Nanobody against a clostridial protein tyrosine phosphatase: mutations at the interface, step by step

An isoleucine on an exposed, greasy loop is the landmark of this site. The target is a protein tyrosine phosphatase from Clostridia, and the binder is a nanobody whose three CDR loops close around that loop. Numbering runs sequentially along each chain as shown, so it is not a standard antibody scheme.

Target sequence: MRKLLFICTGNTCRSSLAEVIARRILEERGKEKEVLVSSAGLAAIPGMPASPQAIEVAEQEGLDLKGHQARNATPEGLKEADLILTMTEQHKQMICELVPRIDDKVYTLKEYAADTREEIENNPDIADPFGESVEVYQECYEELKRYVTRAMDKFLEKEPGADSA

Starting nanobody: QVQLQESGGGLVQAGGSLRLSCAASAALANINTPGWYRQAPGKERAAAAAAYRSGGTNAADSVKGRFTISRDNAKNTVYLQMNSLKPEDTAVYYCAAVVVRRGIDEYWGQGTQVTVSS

This is the structural model for those sequences.
Amino acid sequence: MRKLLFICTGNTCRSSLAEVIARRILEERGKEKEVLVSSAGLAAIPGMPASPQAIEVAEQEGLDLKGHQARNATPEGLKEADLILTMTEQHKQMICELVPRIDDKVYTLKEYAADTREEIENNPDIADPFGESVEVYQECYEELKRYVTRAMDKFLEKEPGADSA
Amino acid sequence: QVQLQESGGGLVQAGGSLRLSCAASAALANINTPGWYRQAPGKERAAAAAAYRSGGTNAADSVKGRFTISRDNAKNTVYLQMNSLKPEDTAVYYCAAVVVRRGIDEYWGQGTQVTVSS
Repeated sequence: MRKLLFICTGNTCRSSLAEVIARRILEERGKEKEVLVSSAGLAAIPGMPASPQAIEVAEQEGLDLKGHQARNATPEGLKEADLILTMTEQHKQMICELVPRIDDKVYTLKEYAADTREEIENNPDIADPFGESVEVYQECYEELKRYVTRAMDKFLEKEPGADSA
Repeated sequence: QVQLQESGGGLVQAGGSLRLSCAASAALANINTPGWYRQAPGKERAAAAAAYRSGGTNAADSVKGRFTISRDNAKNTVYLQMNSLKPEDTAVYYCAAVVVRRGIDEYWGQGTQVTVSS
């Protein structure tokens, strides 16, 4: 079972939304038993729920964040992940500083998902909606959905050979 | 390491207010995320509020709109303003700090008792 890990700062907004979007995609594609999706923060208060605005936006889209509890990344969890997708370049840099020689599996979400570098050149990060209105969270959700969907397409792509269906 | 000392707890009537303080031994600017937890009798410790370095704050649903976390870098102090208190807010309140350097380190205070009478 491959492990996909989404990372932001507090694990109450962007990464928690990305997690539930990805889990929905796995369910819709019948891939739940092939990939374990999780999320963590780099400076979270463990046990904090998702922000009210993130919960509201998720509910509007039929996703459930009410049970979410923030947690921090651990060196062990980072090493065990098969792919780590961060919300920003700064998050990516922080992970590479925390765990030596991990950079071959750490990407920003947009970097991993994009078809060309020009696509994200001037907007490489998923902006932090924290503290903003529900409308800003909705815009963040829509951006996350686009990039998470594309990232999942790439991640779920079968390796050439053996068990391709 | 970071030492945290809470104060300001006590007995208050329902509907009342309290402000908890947490003095930090390290410069508050070097703490990535200060926060507050609480532990009601017979329950697990639960996160109540966080103040992120970006300036945003979060609070648990049970205290949202009633509790406000803030920080005063000049005094190296984190506050929890607790308004419209209810008997179910009775708990030991712990200050916490998350510090990111060579790892992600979590520090805790000793706790301060808050008791809300009906």

The landmark is the target's Ile45, in the stretch Ala43-Ala44-Ile45-Pro46-Gly47-Met48-Pro49. In the starting model the nanobody's Thr33, Tyr37 and Ala50 all touch it. To one side lie the target's Gly10 and Thr12, part of the phosphate-binding loop typical of this enzyme family, along with Phe130. To the other lie Leu42, Asn72 and Leu98, which CDR3 covers. Both the structures and the binding effects here are computed, the effects by scoring modelled interfaces; nothing has been measured. Each step compares a variant with the current lead.

1. Step 1 puts tyrosine in place of Val100 and histidine in place of Ile104, both in CDR3, and the pair is predicted to weaken binding severely. In the current lead, Val100 rests on the target's Ala43, while Ile104 nestles among Leu42, Asn72 and Leu98. The model finds no reliable placement for the variant, so its new contacts can't be read. Histidine is more polar than isoleucine and probably suits that greasy surface less well, but the two mutations aren't separated. The current lead stays.

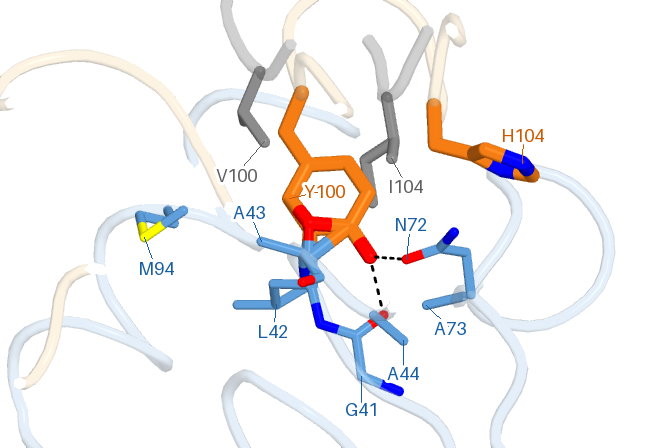
Tyrosine in place of Val100 and histidine in place of Ile104, with old side chains in gray, new ones in orange and target residues, including Ala43, Leu42 and Asn72, in blue. Throughout, dashed lines are the polar contacts of just the one model drawn; the text counts only contacts that most of the models share.

2. Tryptophan in place of Thr33, in CDR1, is predicted to be very harmful. The threonine side chain hydrogen-bonds to the backbone of the target's Ala43 and also touches Ile45. With tryptophan, the modelled complex has no dependable arrangement. A likely reason is size: a small side chain gives way to the largest one available. The current lead is unchanged.

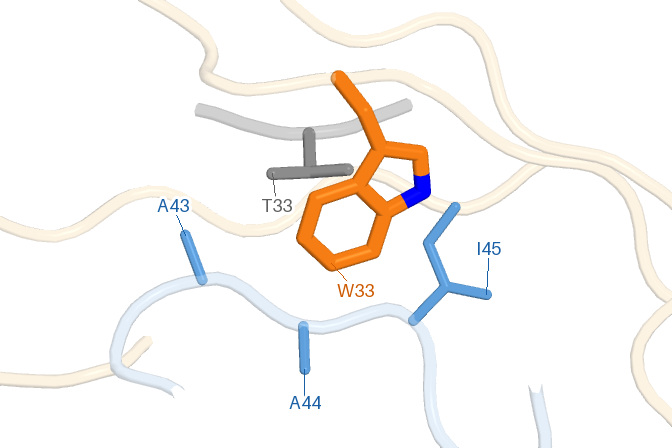
Tryptophan in place of Thr33, shown with the target's Ala43, Ala44 and Ile45.

3. Tyrosine in place of Thr33 underperforms in silico by a wide margin. The starting contacts are the same as in step 2: a side-chain hydrogen bond to the backbone of the target's Ala43, plus contact with Ile45. Tyrosine keeps a hydroxyl group, yet the model can't place this variant reliably either. That points to bulk, rather than lost polarity alone, as the probable problem. The current lead stays.

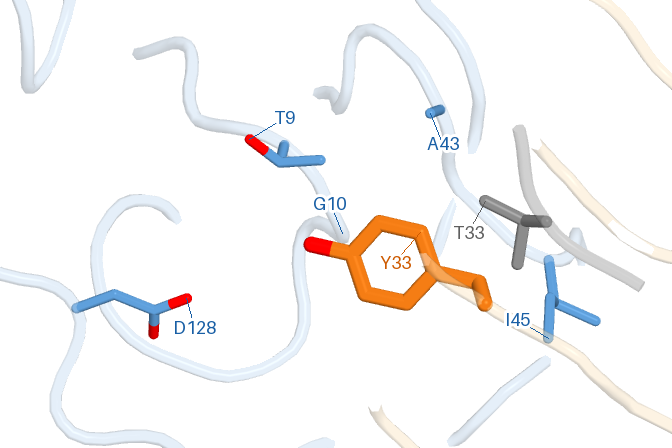
Tyrosine in place of Thr33, shown with target residues including Ala43, Ile45 and Asp128.

4. Threonine in place of Tyr52, in CDR2, has a strongly negative predicted effect. The tyrosine lies against the target's Gly10 and Phe130, and no trustworthy pose emerges once it is gone. Threonine has no aromatic ring and much less surface, so it probably can't cover the same area. The current lead carries on as before.

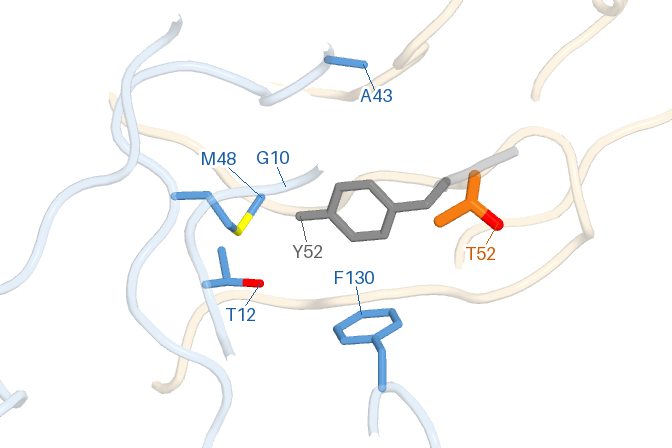
Threonine in place of Tyr52, laid onto the earlier design's pose, with the target's Gly10, Met48 and Phe130.

5. Lysine in place of Arg53, also in CDR2, is predicted to strengthen binding. Neither side chain makes a lasting contact with the target, so the interface offers no explanation. The swap does keep the positive charge. The lysine variant becomes the current lead.

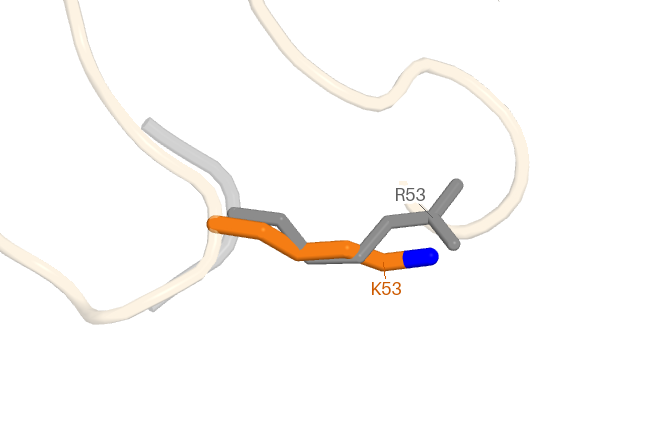
Lysine in place of Arg53, with no target residue close enough to be drawn.

6. Arginine in place of Gly35, in CDR1, is predicted to be severely harmful. Glycine only grazes the target's Ile45 and has no side chain to accommodate. Arginine is long and charged, and the model loses any consistent binding arrangement. Crowding beside the Ile45 loop is the plausible cause. The mutation is not kept.

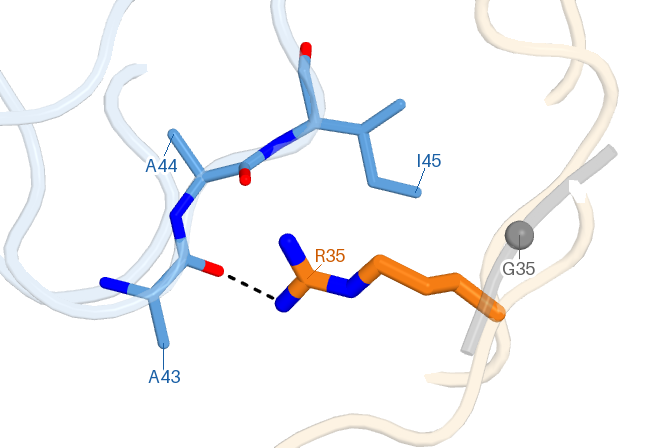
Arginine in place of Gly35, shown with the target's Ala43, Ala44 and Ile45.

7. Alanine in place of Gly103, in CDR3, outperforms the current lead in silico. Before and after, this position makes only marginal contact with the target's Leu98, so new contact doesn't account for the gain. Alanine is less flexible than glycine, which may steady the loop, though that is only an inference. This variant takes over as the current lead.

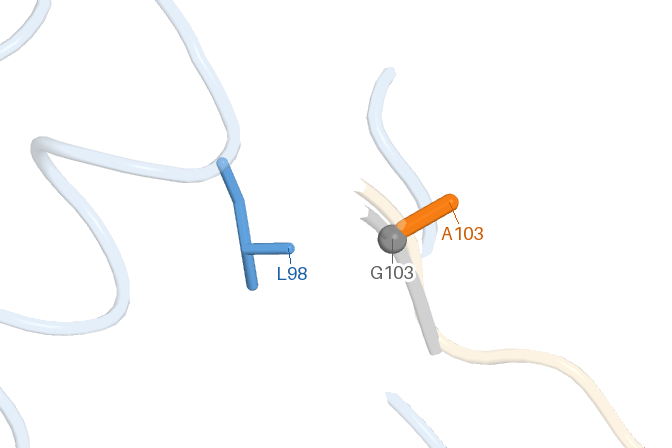
Alanine in place of Gly103, shown with the target's Leu98.

8. Threonine in place of Asp105, in CDR3, makes no real difference to predicted binding. Neither residue has a lasting contact with the target. Removing a negative charge here therefore seems to cost nothing and gain nothing. The current lead stays.

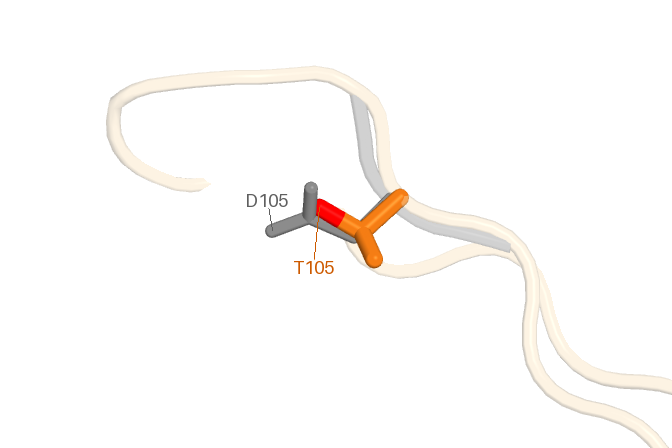
Threonine in place of Asp105, with no target residue close enough to be drawn.

9. Aspartate in place of Val100, combined with methionine in place of Glu106, is predicted to weaken binding drastically. Val100 sits on the target's Ala43; Glu106 touches Pro46 and hydrogen-bonds to Asn72. The model gives no reliable pose for the double variant. A charged aspartate is probably a poor match for the nonpolar surface at Ala43, but the pair can't be split, so methionine's share is unknown. The current lead remains.

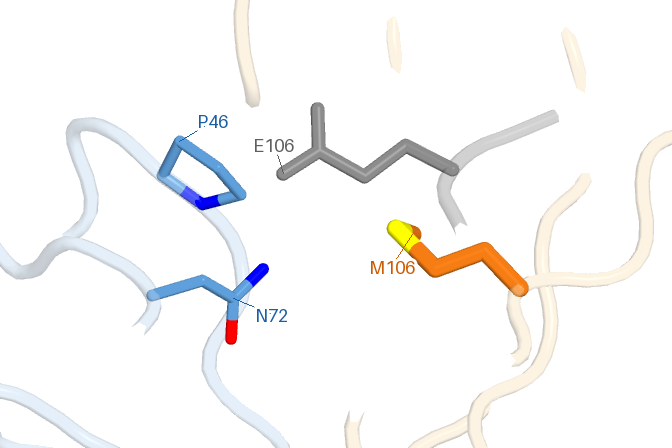
Methionine in place of Glu106, shown with the target's Pro46 and Asn72.

10. Alanine in place of Pro34, in CDR1, has a positive predicted effect. The residue itself does little either way, just brushing the target's Ile45. Elsewhere, the nanobody's Asn58 gains contact with the target's Ser51, and the nanobody's Ala60 with Pro49. Losing proline's rigidity may let the binder settle a little differently, but this is a tentative reading. The alanine variant is now the current lead.

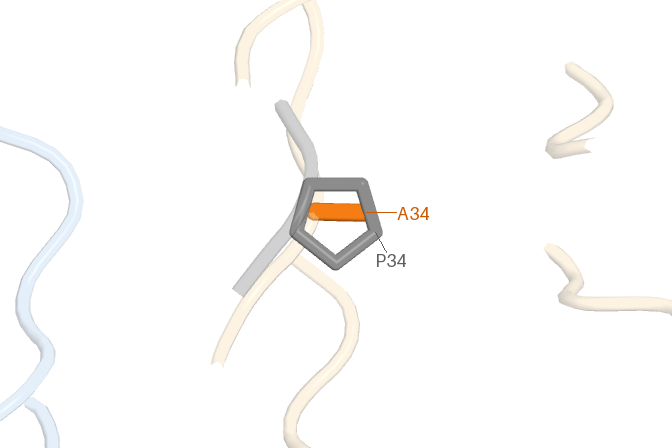
Alanine in place of Pro34, with no target residue close enough to be drawn.

11. Threonine in place of Asp105, the mutation from step 8, is now tried on the newer background and is predicted to be harmless but no improvement. As before, the position has no lasting contact with the target, which fits a neutral result. The current lead is kept.

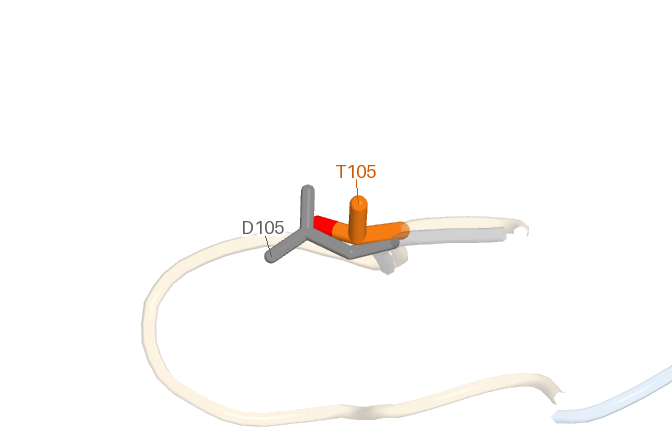
Threonine in place of Asp105 on the newer background, with no target residue close enough to be drawn.

12. Glycine in place of Arg102, in CDR3, leaves predicted binding about where it was. The arginine makes only slight contact with the target's Leu98, and so does the glycine. A long charged side chain can go without penalty, presumably because it was contributing little. The current lead stays.

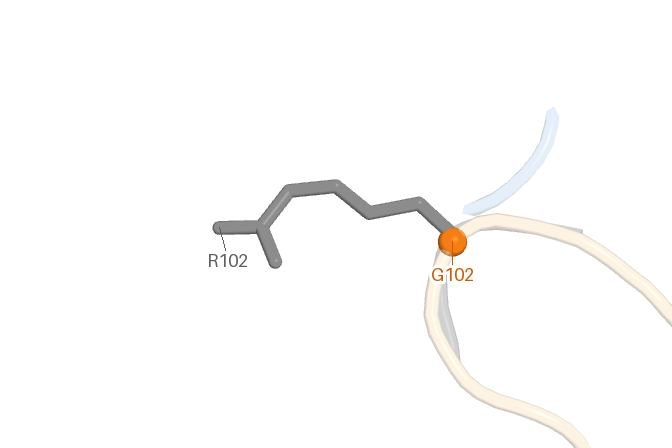
Glycine in place of Arg102, with no target residue close enough to be drawn.

13. Tryptophan in place of Gly35, together with valine in place of Tyr52, is predicted to be highly damaging. Gly35 skims the target's Ile45, and in the current lead Tyr52 lies on Gly10. Neither replacement can be placed with confidence. The pair adds bulk at one position and removes an aromatic ring at the other; either could plausibly hurt, and this step doesn't say which dominates. Neither mutation is carried forward.

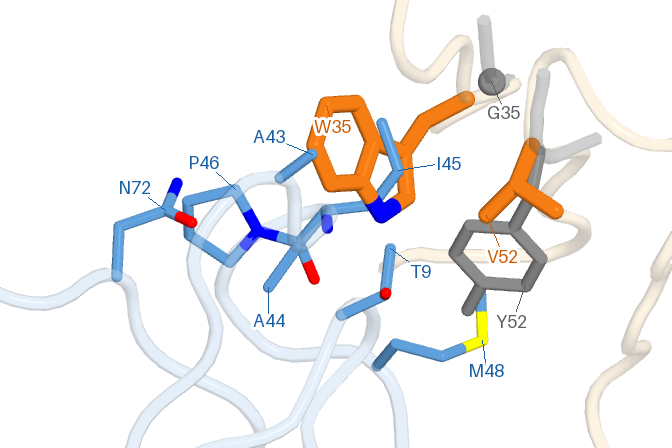
Tryptophan in place of Gly35 and valine in place of Tyr52, laid onto the earlier design's pose, with target residues including Ile45, Pro46 and Met48.

14. Aspartate in place of Asn58, in CDR2, along with methionine in place of Glu106, in CDR3, is predicted to strengthen binding. Asn58 touches the target's Met48 and Ser51 and hydrogen-bonds to the backbone of Pro49; Asp58 instead hydrogen-bonds to Thr12 while keeping Met48. Glu106 loses its hydrogen bond to Asn72, but Met106 stays on Pro46, where a nonpolar side chain plausibly suits the surface. The credit can't be divided between them. The double variant becomes the current lead.

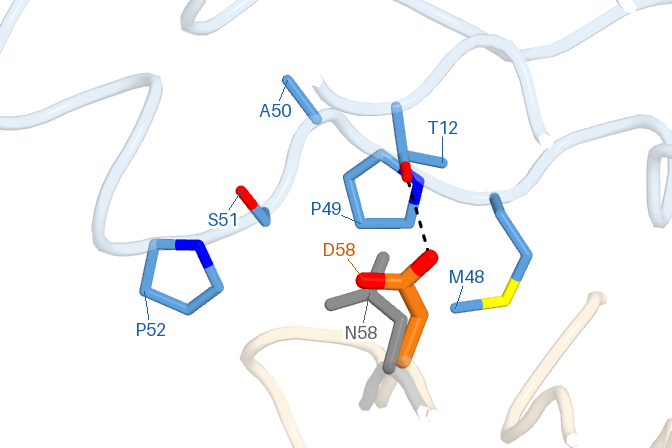
Aspartate in place of Asn58, shown with target residues including Thr12, Met48 and Pro49.

15. Phenylalanine in place of Ile104, in CDR3, underperforms the current lead in silico. Isoleucine reaches the target's Leu42, Asn72 and Leu98, whereas phenylalanine keeps only Asn72. Nearby, Val100 trades Met94 for Leu98. The larger aromatic ring probably doesn't fit the space that isoleucine fills. The current lead stays.

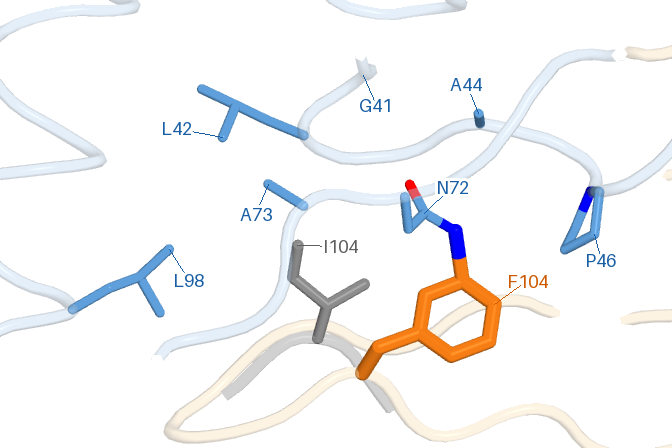
Phenylalanine in place of Ile104, shown with target residues including Leu42, Asn72 and Leu98.

16. Arginine in place of Gly56, in CDR2, comes out level with the current lead in predicted binding. Glycine hardly meets the target's Phe130; arginine lies against it, hydrogen-bonds to Thr12 and forms a salt bridge with Asp128. It also comes near the target's Arg14, and that like-charge repulsion may offset the gains. The mutation isn't adopted.

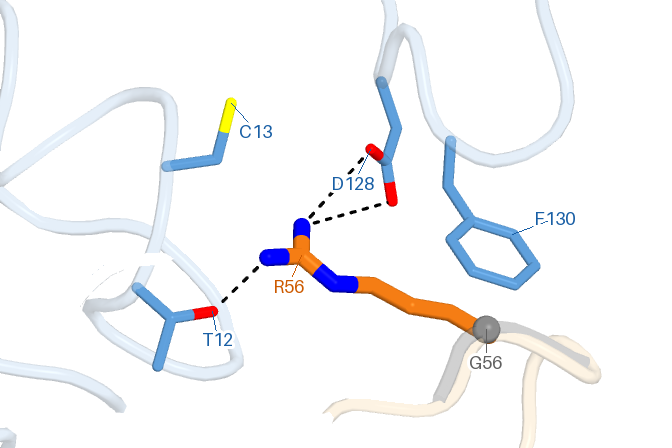
Arginine in place of Gly56, shown with the target's Thr12, Cys13, Asp128 and Phe130.

17. Tryptophan in place of Ala103, in CDR3, is predicted to be neutral. Alanine has only a glancing contact with Leu98, while tryptophan spreads over the target's Thr74, Pro75, Leu78, Leu98 and Val99. Meanwhile Val100 gives up Ala43 and Met94 for Leu98, and Ile104 loses Leu98. The new contacts are probably offset by those losses. The current lead stays.

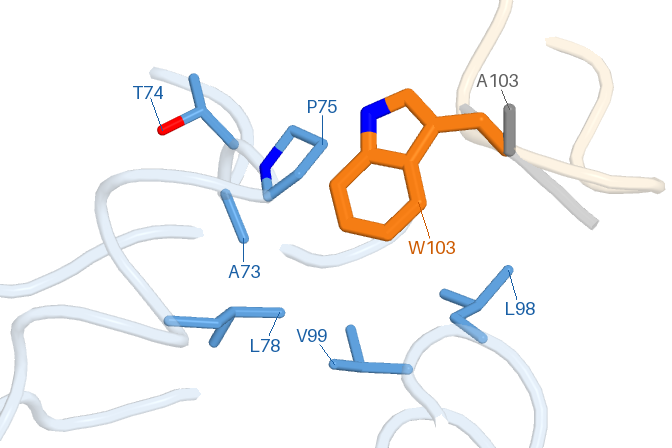
Tryptophan in place of Ala103, shown with target residues including Pro75, Leu78 and Leu98.

The best design overall is therefore the one from step 14, carrying Ala34, Lys53, Asp58, Ala103 and Met106. It is predicted to bind far better than the starting nanobody, though whether it binds at all is untested.

Final nanobody: QVQLQESGGGLVQAGGSLRLSCAASAALANINTAGWYRQAPGKERAAAAAAYKSGGTDAADSVKGRFTISRDNAKNTVYLQMNSLKPEDTAVYYCAAVVVRRAIDMYWGQGTQVTVSS

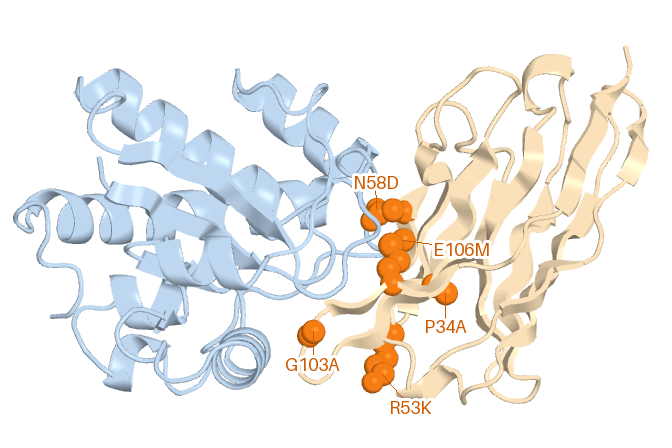
The whole final complex, target in pale blue and nanobody in pale orange, with side chains that differ from the start as orange spheres.

What does this target want from a binder? Around its Ile45 loop, the predictions favor a compact, polar threonine at position 33 and glycine at 35. Both larger aromatics fail at 33; at 35 arginine fails alone, and tryptophan fails in a pair. Position 52 favors tyrosine beside Gly10: threonine fails alone, valine only in combination. In CDR3, isoleucine at 104 suits the Leu42, Asn72 and Leu98 surface better than phenylalanine, and histidine fails alongside another change. Valine at 100 looks worth keeping, although tyrosine and aspartate were tried there only in pairs. Aspartate at 58, near Thr12, and methionine at 106, on Pro46, are favored together, with their separate shares unknown. Lysine at 53 and alanine at 34 and 103 help in the predictions without clear contact-based reasons, while 56, 102 and 105 tolerate the changes tried. The main things to avoid are bulk at 33 and 35 and loss of the aromatic ring at 52; extra contacts alone, as at 56 and 103, don't guarantee a predicted gain.